Substitutions in a minibinder against a conserved Sulfolobaceae protein

The target was a conserved protein from Sulfolobaceae, or possibly one domain of it, with this sequence: MSLIDIMWKLVNYSIPLANDDFETYLTKDGTITEEGLNLWKDAIKAIREAYSKIDKGDKQSSFKLLSQALEKLNSIKSNKPLPPDAKVRFEEVKNNVSKAIELLKS

The binding site lay on a mostly helical stretch at the target's N-terminus. The starting design was a 64-residue minibinder with this sequence: NPGREPLPKEKRKRNSAFLKALAKRVRAHGNDELADILENVDEEGLTADEFDSLAARGFAFLAQ

A model of the two together, with the target as the first chain:
């Protein structure tokens, strides 16, 4: 998949599905802390901004934004192990961000 | 099996809208047959398993 296709999938598929999990766990069982939720919210904002920058051809800004987003995603800690399905969806977001970063390097 | 039951209405609407948007991309890349399948999904009966399967078909085509 091209860079723009990966970013489209991130913004329109991977993130919305994972976001359902993040909102559910915070409200129901405390698996993700408020700081973890803020890191998640900041990361997805940065990914959405990176998508806009890629669409405009600004690869340097998008690389910086995606790198910052991945750092925030990797910093999210949980009080309990994520349920398997939530972990898969969260890891898909991280993997697609990593793929986009690699394509921006090439 | 939660994946075989219809999703809550708000998620069905979101997922149906996503499949329609995916259909537009699939059609633009030259697959009208798959695009027709994606855009005509029955929102009222849309399950998580059906959504995942249809999305995977669209992304597999775009990855070619």
């Amino acid at each position: 998949m091209s860079l723009i296709d990966i970013m489209w999938k991130l913004v329109n598929y991977s993130i919305p599905l994972a976001n359902d999990d993040f909102e559910t766990y915070l409200t129901k069982d405390g698996t993700i802390t408020e700081e973890g939720l803020n890191l998640w919210k900041d990361a997805i904002k940065a990914i959405r901004e990176a998508y806009s920058k890629i669409d405009k051809g600004d690869k340097q800004s998008s690389f910086k934004l995606l790198s910052q987003a991945l750092e925030k995603l990797n910093s999210i800690k949980s009080n309990k192990p994520l349920p398997p399905d939530a972990k898969v969806r969260f890891e898909e977001v991280k993997n697609n961000v990593s793929k986009a970063i690699e394509l921006l390097k090439s | 099996n939660p994946g075989r039951e219809p999703l809550p209405k708000e998620k069905r609407k979101r997922n149906s809208a996503f499949l329609k948007a995916l259909a537009k991309r699939v059609r633009a890349h030259g697959n009208d047959e798959l695009a027709d399948i994606l855009e005509n999904v029955d929102e009222e009966g849309l399950t998580a398993d059906e959504f995942d399967s249809l999305a995977a078909r669209g992304f597999a085509f775009l990855a070619q």

On the target, the aromatic W8 and Y13, with K9, N12 and L17, were flanked by the acidic D5 and D20. From helix 1 of the starting binder, F18 rested against target W8, N12 and Y13, and L22 and R25 against W8, while R14 and R25 formed salt bridges with target D20 and D5, respectively. From binder helix 3, F51 met target Y13 and L17, A55 met Y13, and F59 met W8, K9 and Y13.

All structures and outcomes here came from computational prediction, and none was measured. Each step compared a binder variant with the baseline, the best design up to that point.

In step 1, L62M was predicted to strengthen binding to the target. In helix 3, L62 had only grazed target M1 and D5, whereas M62 settled against D5. The longer, unbranched methionine may have reached this edge of the site more easily. L62M was carried forward.

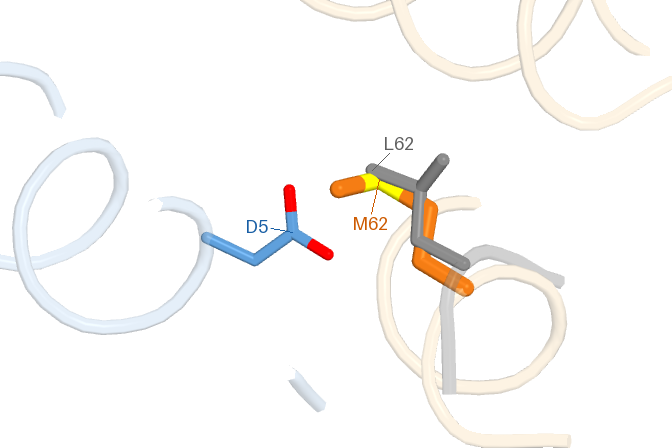
L62M beside target D5, with the old side chain in gray, the new one in orange and the target in blue. Each close-up shows one of several predicted models, with close polar atoms joined by dashes; a bond that most other predictions lack is treated as absent in the text.

In the R25E variant of step 2, the modelled interaction was greatly weakened. The helix 1 side chain still lay against target W8, but its salt bridge with target D5 gave way to a close approach of negative charges. Exchanging attraction for repulsion probably caused the decline, and R25 was retained.

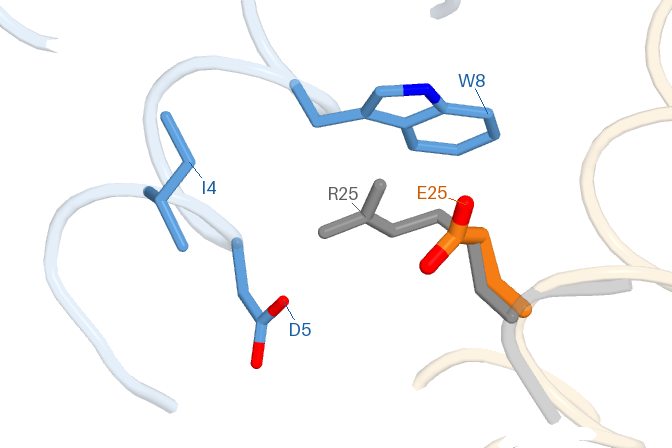
R25E with target I4, D5 and W8.

In step 3, H29R/A55S left the binder's predicted hold on the target tighter than the baseline's. In helix 1, the hydrogen bond from H29 to target D5 became a salt bridge from R29, whose long, positively charged side chain suits a carboxylate. In helix 3, S55 lay against target Y13 as alanine had, while M62 lost its contact with target D5. The salt bridge was a plausible source of the gain, but neither substitution was tested alone. Both entered the baseline.

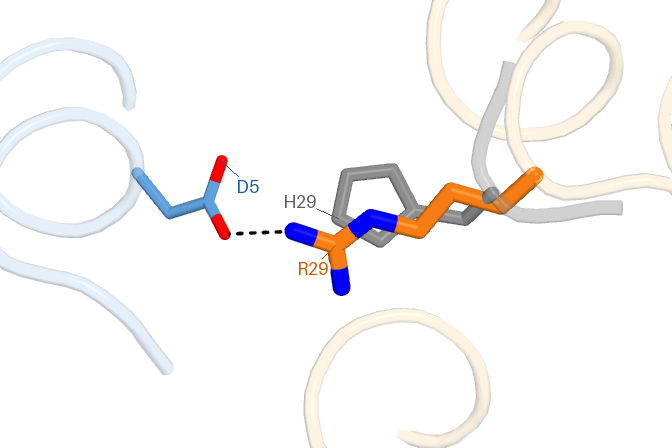
H29R with target D5.

In step 4, F59V was predicted to weaken binding sharply. In the baseline, this helix 3 ring spanned target M1, W8, K9 and Y13, but the variant could not be placed reliably on the target. Valine is also hydrophobic, which suggested that the position needed the size or flat shape of the ring. F59 was kept.

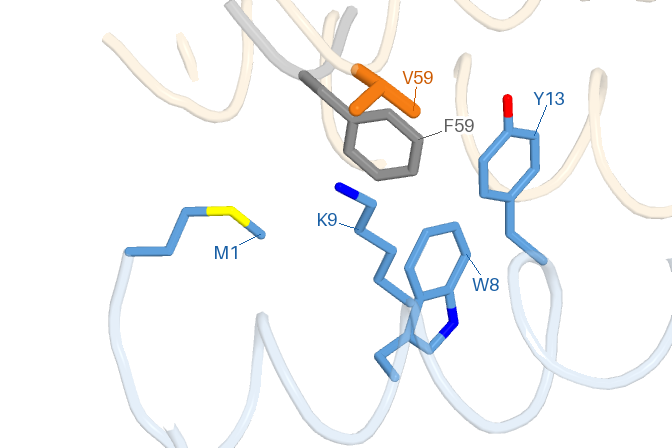
F59V with target M1, W8, K9 and Y13.

In the R14M/L22Y/R25K/D52L variant of step 5, the computed interaction was much weaker, and no dependable binding arrangement emerged. In helix 1, R14 had touched target P16 and formed a salt bridge with D20, which methionine cannot do. L22Y added bulk where leucine had met target W8, and R25K shortened a partner of target D5. D52, in helix 3, had only brushed target Y13. The loss could not be assigned to any one substitution, and none was kept.

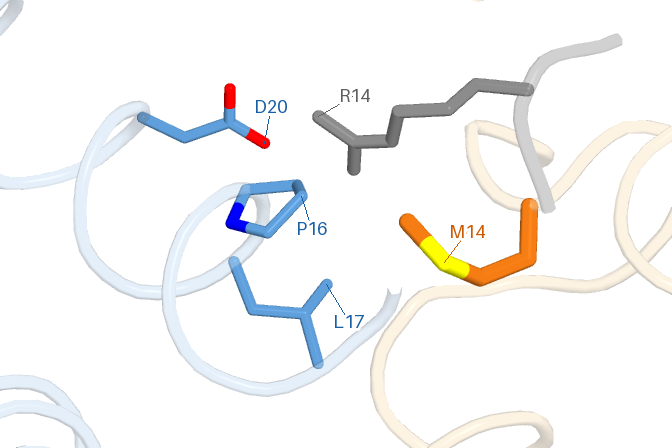
R14M with target P16, L17 and D20, the variant superimposed on the earlier design's pose.

In step 6, R25F left the predicted hold far looser than the baseline's. Phenylalanine preserved the contact with target W8 but could not pair with target D5. Since no negative charge was introduced this time, losing the salt bridge appeared costly even without repulsion. The baseline stood.

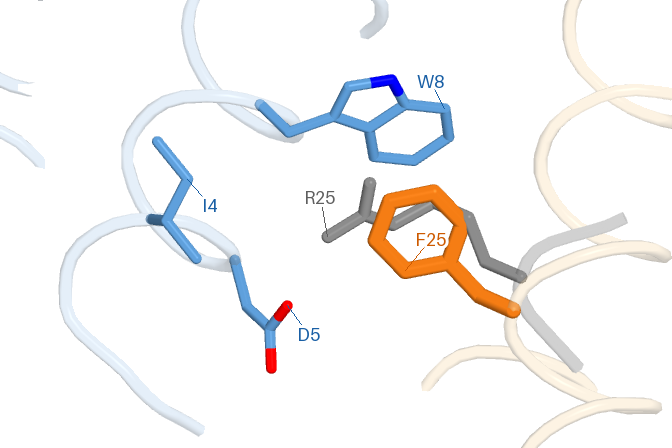
R25F with target I4, D5 and W8.

In step 7, R25Y/A63S greatly weakened predicted binding. Tyrosine likewise lay against target W8, and its hydroxyl did not replace the salt bridge to target D5. Near the end of helix 3, S63 skimmed target M1 just as alanine had. The resemblance to R25F pointed to position 25, although a contribution from A63S could not be excluded. Neither was adopted.

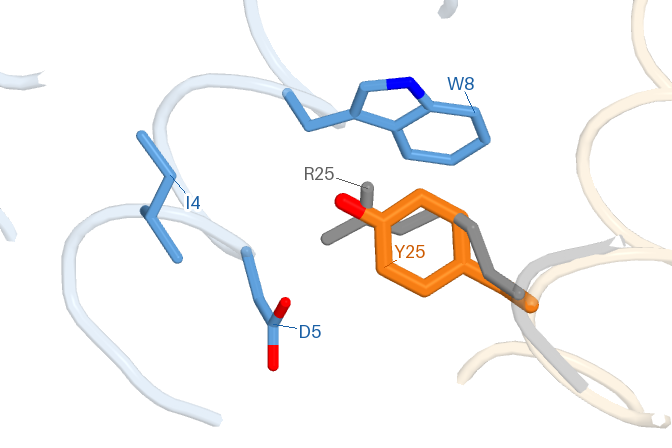
R25Y with target I4, D5 and W8.

In the E50K variant of step 8, the modelled interaction was essentially preserved. Neither glutamate nor lysine at this helix 3 position made a consistent contact with the target, which probably explained why reversing the charge mattered so little. The baseline kept E50.

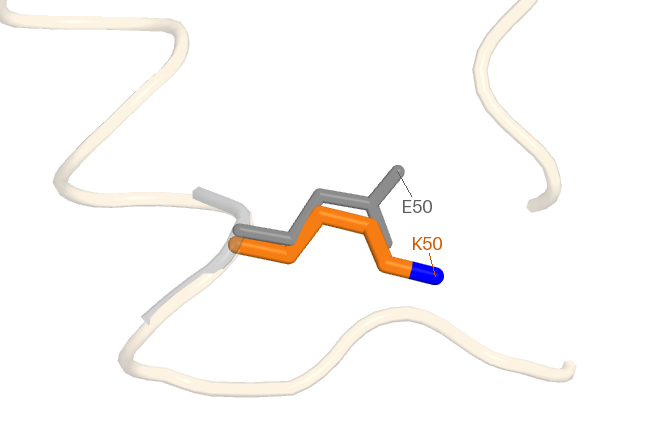
E50K, with no target residue close enough to be drawn.

In step 9, F18Y/R25E/D52N/S55A left the expected hold far looser, with no trustworthy placement of the binder. F18Y added a hydroxyl to the helix 1 ring that had lain against target W8, N12 and Y13, while D52N and S55A altered helix 3 near target Y13. R25E had already been very damaging alone and may have sufficed here, so the effects of the others remained unresolved. All were discarded.

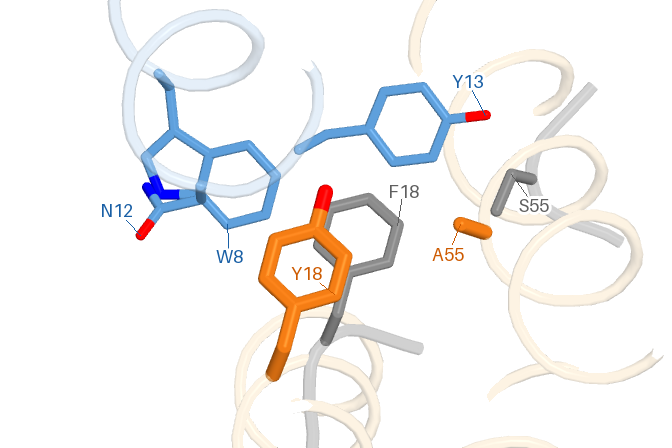
F18Y and S55A with target W8, N12 and Y13.

In step 10, E10K/N15H/E50K/A60E was predicted to strengthen binding. Position 10 in helix 1 and positions 50 and 60 in helix 3 had no lasting target contact before or after, and H15 in helix 1 only grazed target L17, as asparagine had. Elsewhere, binder A63 came to rest against target M1, and binder R14 lost its contact with target P16. These contacts did not clearly explain the gain. All four substitutions were carried forward.

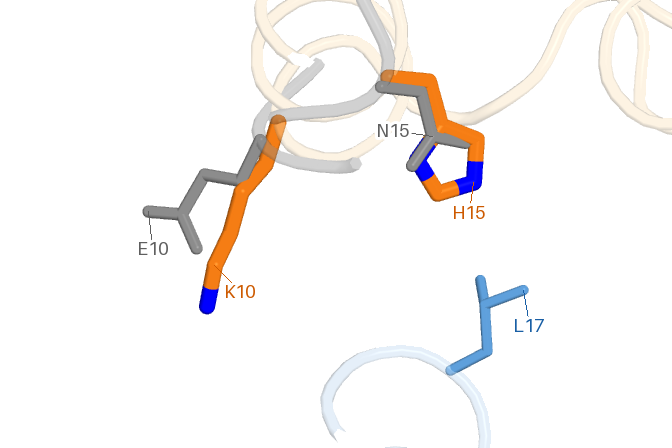
N15H and E10K with target L17.

In the L22Q/S55V variant of step 11, the predicted interaction was greatly weakened. Q22 in helix 1 still met target W8, and V55 in helix 3 still met target Y13, but binder F51 lost target L17 and binder A63 lost target M1. A polar amide may have suited the tryptophan less well than leucine, or the branched valine may have displaced helix 3. The two possibilities were not separated, and the baseline stood.

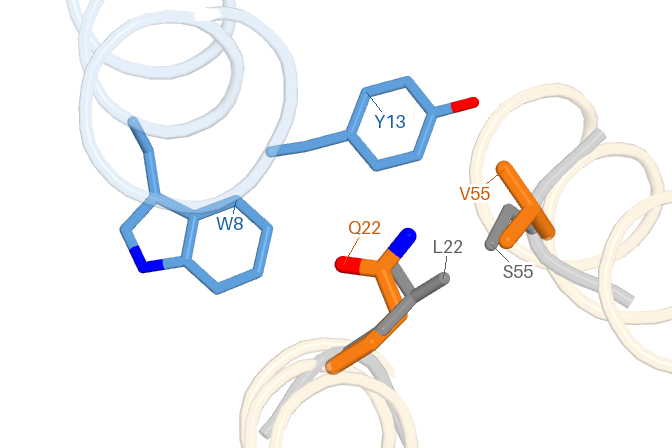
L22Q and S55V with target W8 and Y13.

In step 12, F59D left the computed hold far looser than the baseline's. The phenylalanine had covered target W8, K9 and Y13, whereas the aspartate variant had no well-defined bound position. A negative charge evidently did not compensate, despite the nearby target lysine. Together with F59V, this suggested a need for broad contact from a large side chain, and F59 stayed.

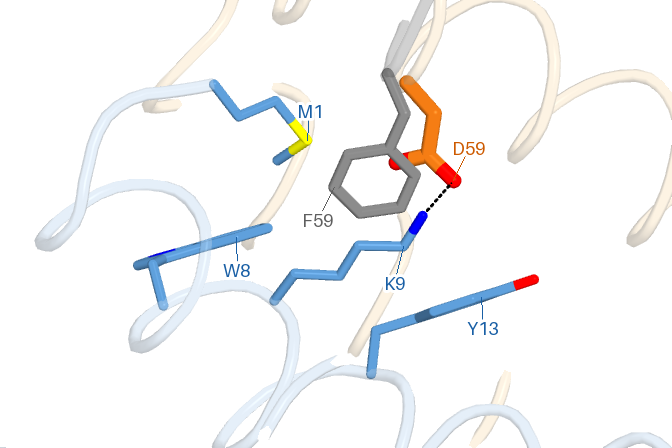
F59D with target M1, W8, K9 and Y13.

In step 13, E5R left predicted binding about unchanged. This binder loop position did not engage the target steadily with either side chain, consistent with its tolerance of a charge reversal. The substitution was not carried forward.

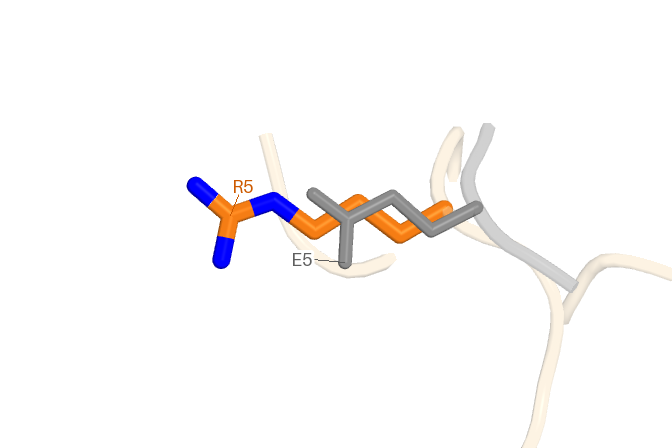
E5R, with no target residue near enough to be drawn.

In the A21L/R29K variant of step 14, the modelled interaction was much weaker. Both positions lay in helix 1. L21 kept alanine's contact with target W8 and also reached N12, but K29 lost the salt bridge to target D5 and made no stable contact in its place. Lysine is shorter than arginine and lacks its forked guanidinium group, so charge alone may have been insufficient, although crowding by leucine was also possible. Neither substitution was kept.

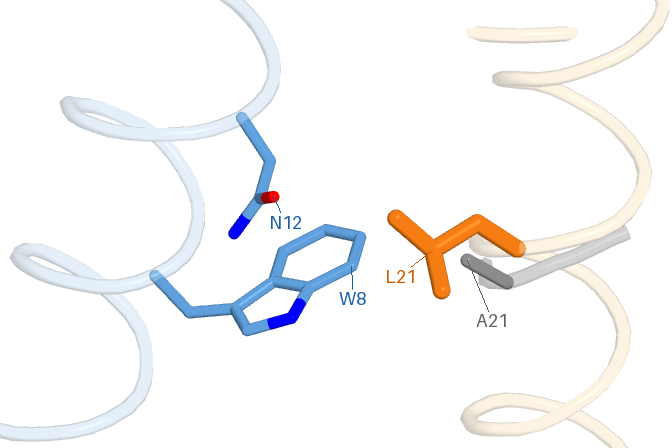
A21L with target W8 and N12.

In step 15, D52L left the predicted hold about as it was. Leucine, like aspartate, only brushed target Y13 from helix 3, and binder A63 lost its contact with target M1 at little apparent cost. This suggested that D52L had not driven the loss in step 5. The baseline retained D52.

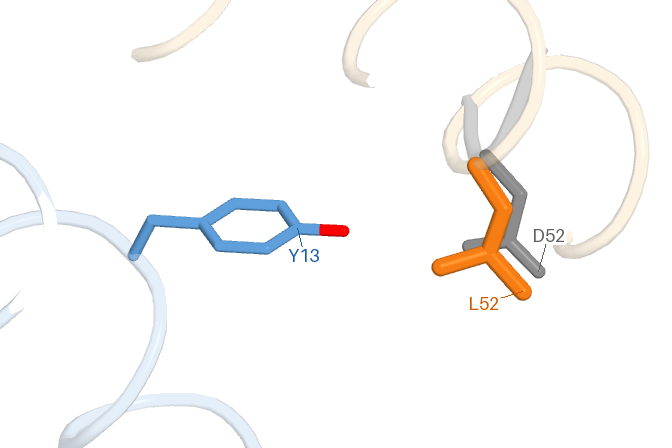
D52L with target Y13.

In step 16, F18D/A63R was predicted to weaken binding severely, and the bound arrangement became uncertain. F18D put a short, charged group in helix 1 where a ring had covered target W8, N12 and Y13. A63R put a long, charged one in helix 3 where alanine had met target M1. Removal of the ring seemed the likelier cause, but it was not tested alone. Both were rejected.

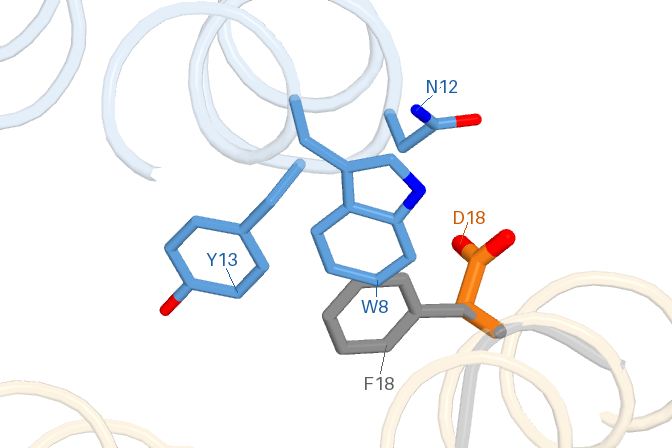
F18D with target W8, N12 and Y13, the variant superimposed on the earlier design's pose.

The best design overall was the baseline from step 10, carrying E10K/N15H/H29R/E50K/A55S/A60E/L62M. It was predicted to bind far better than the starting design, and its interface was modelled with confidence. Its sequence was: NPGREPLPKKKRKRHSAFLKALAKRVRARGNDELADILENVDEEGLTADKFDSLSARGFEFMAQ

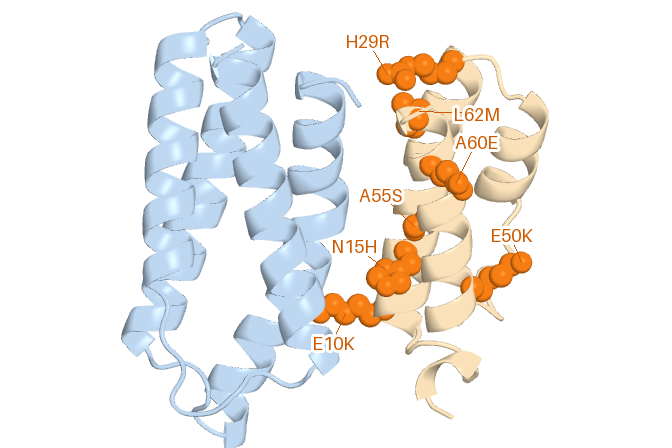
The final complex, with the target in pale blue, the binder in pale orange and side chains that differ from the start as orange spheres.

The predictions favored a binder that covered the target's aromatic residues with hydrophobic side chains and met the flanking aspartates with arginines. Binder F18 and F59 lay across target W8 and Y13, supported by A21 and L22 on W8, a small S55 on Y13, and F51 on Y13 and L17. Binder R25 and R29 paired with target D5, and R14 with target D20. Single substitutions gave the firmest support to arginine at 25 and a large ring at 59, while the other preferences rested on contacts or combined substitutions. At the edge, methionine was favored over leucine at binder position 62, although its contact did not persist, and positions 5, 50 and 52 tolerated the changes tried.

The predictions disfavored an acidic or aromatic residue at binder position 25 and a small or acidic one at 59. With less certainty, they also argued against aspartate at 18, lysine at 29, and glutamine at 22 combined with valine at 55.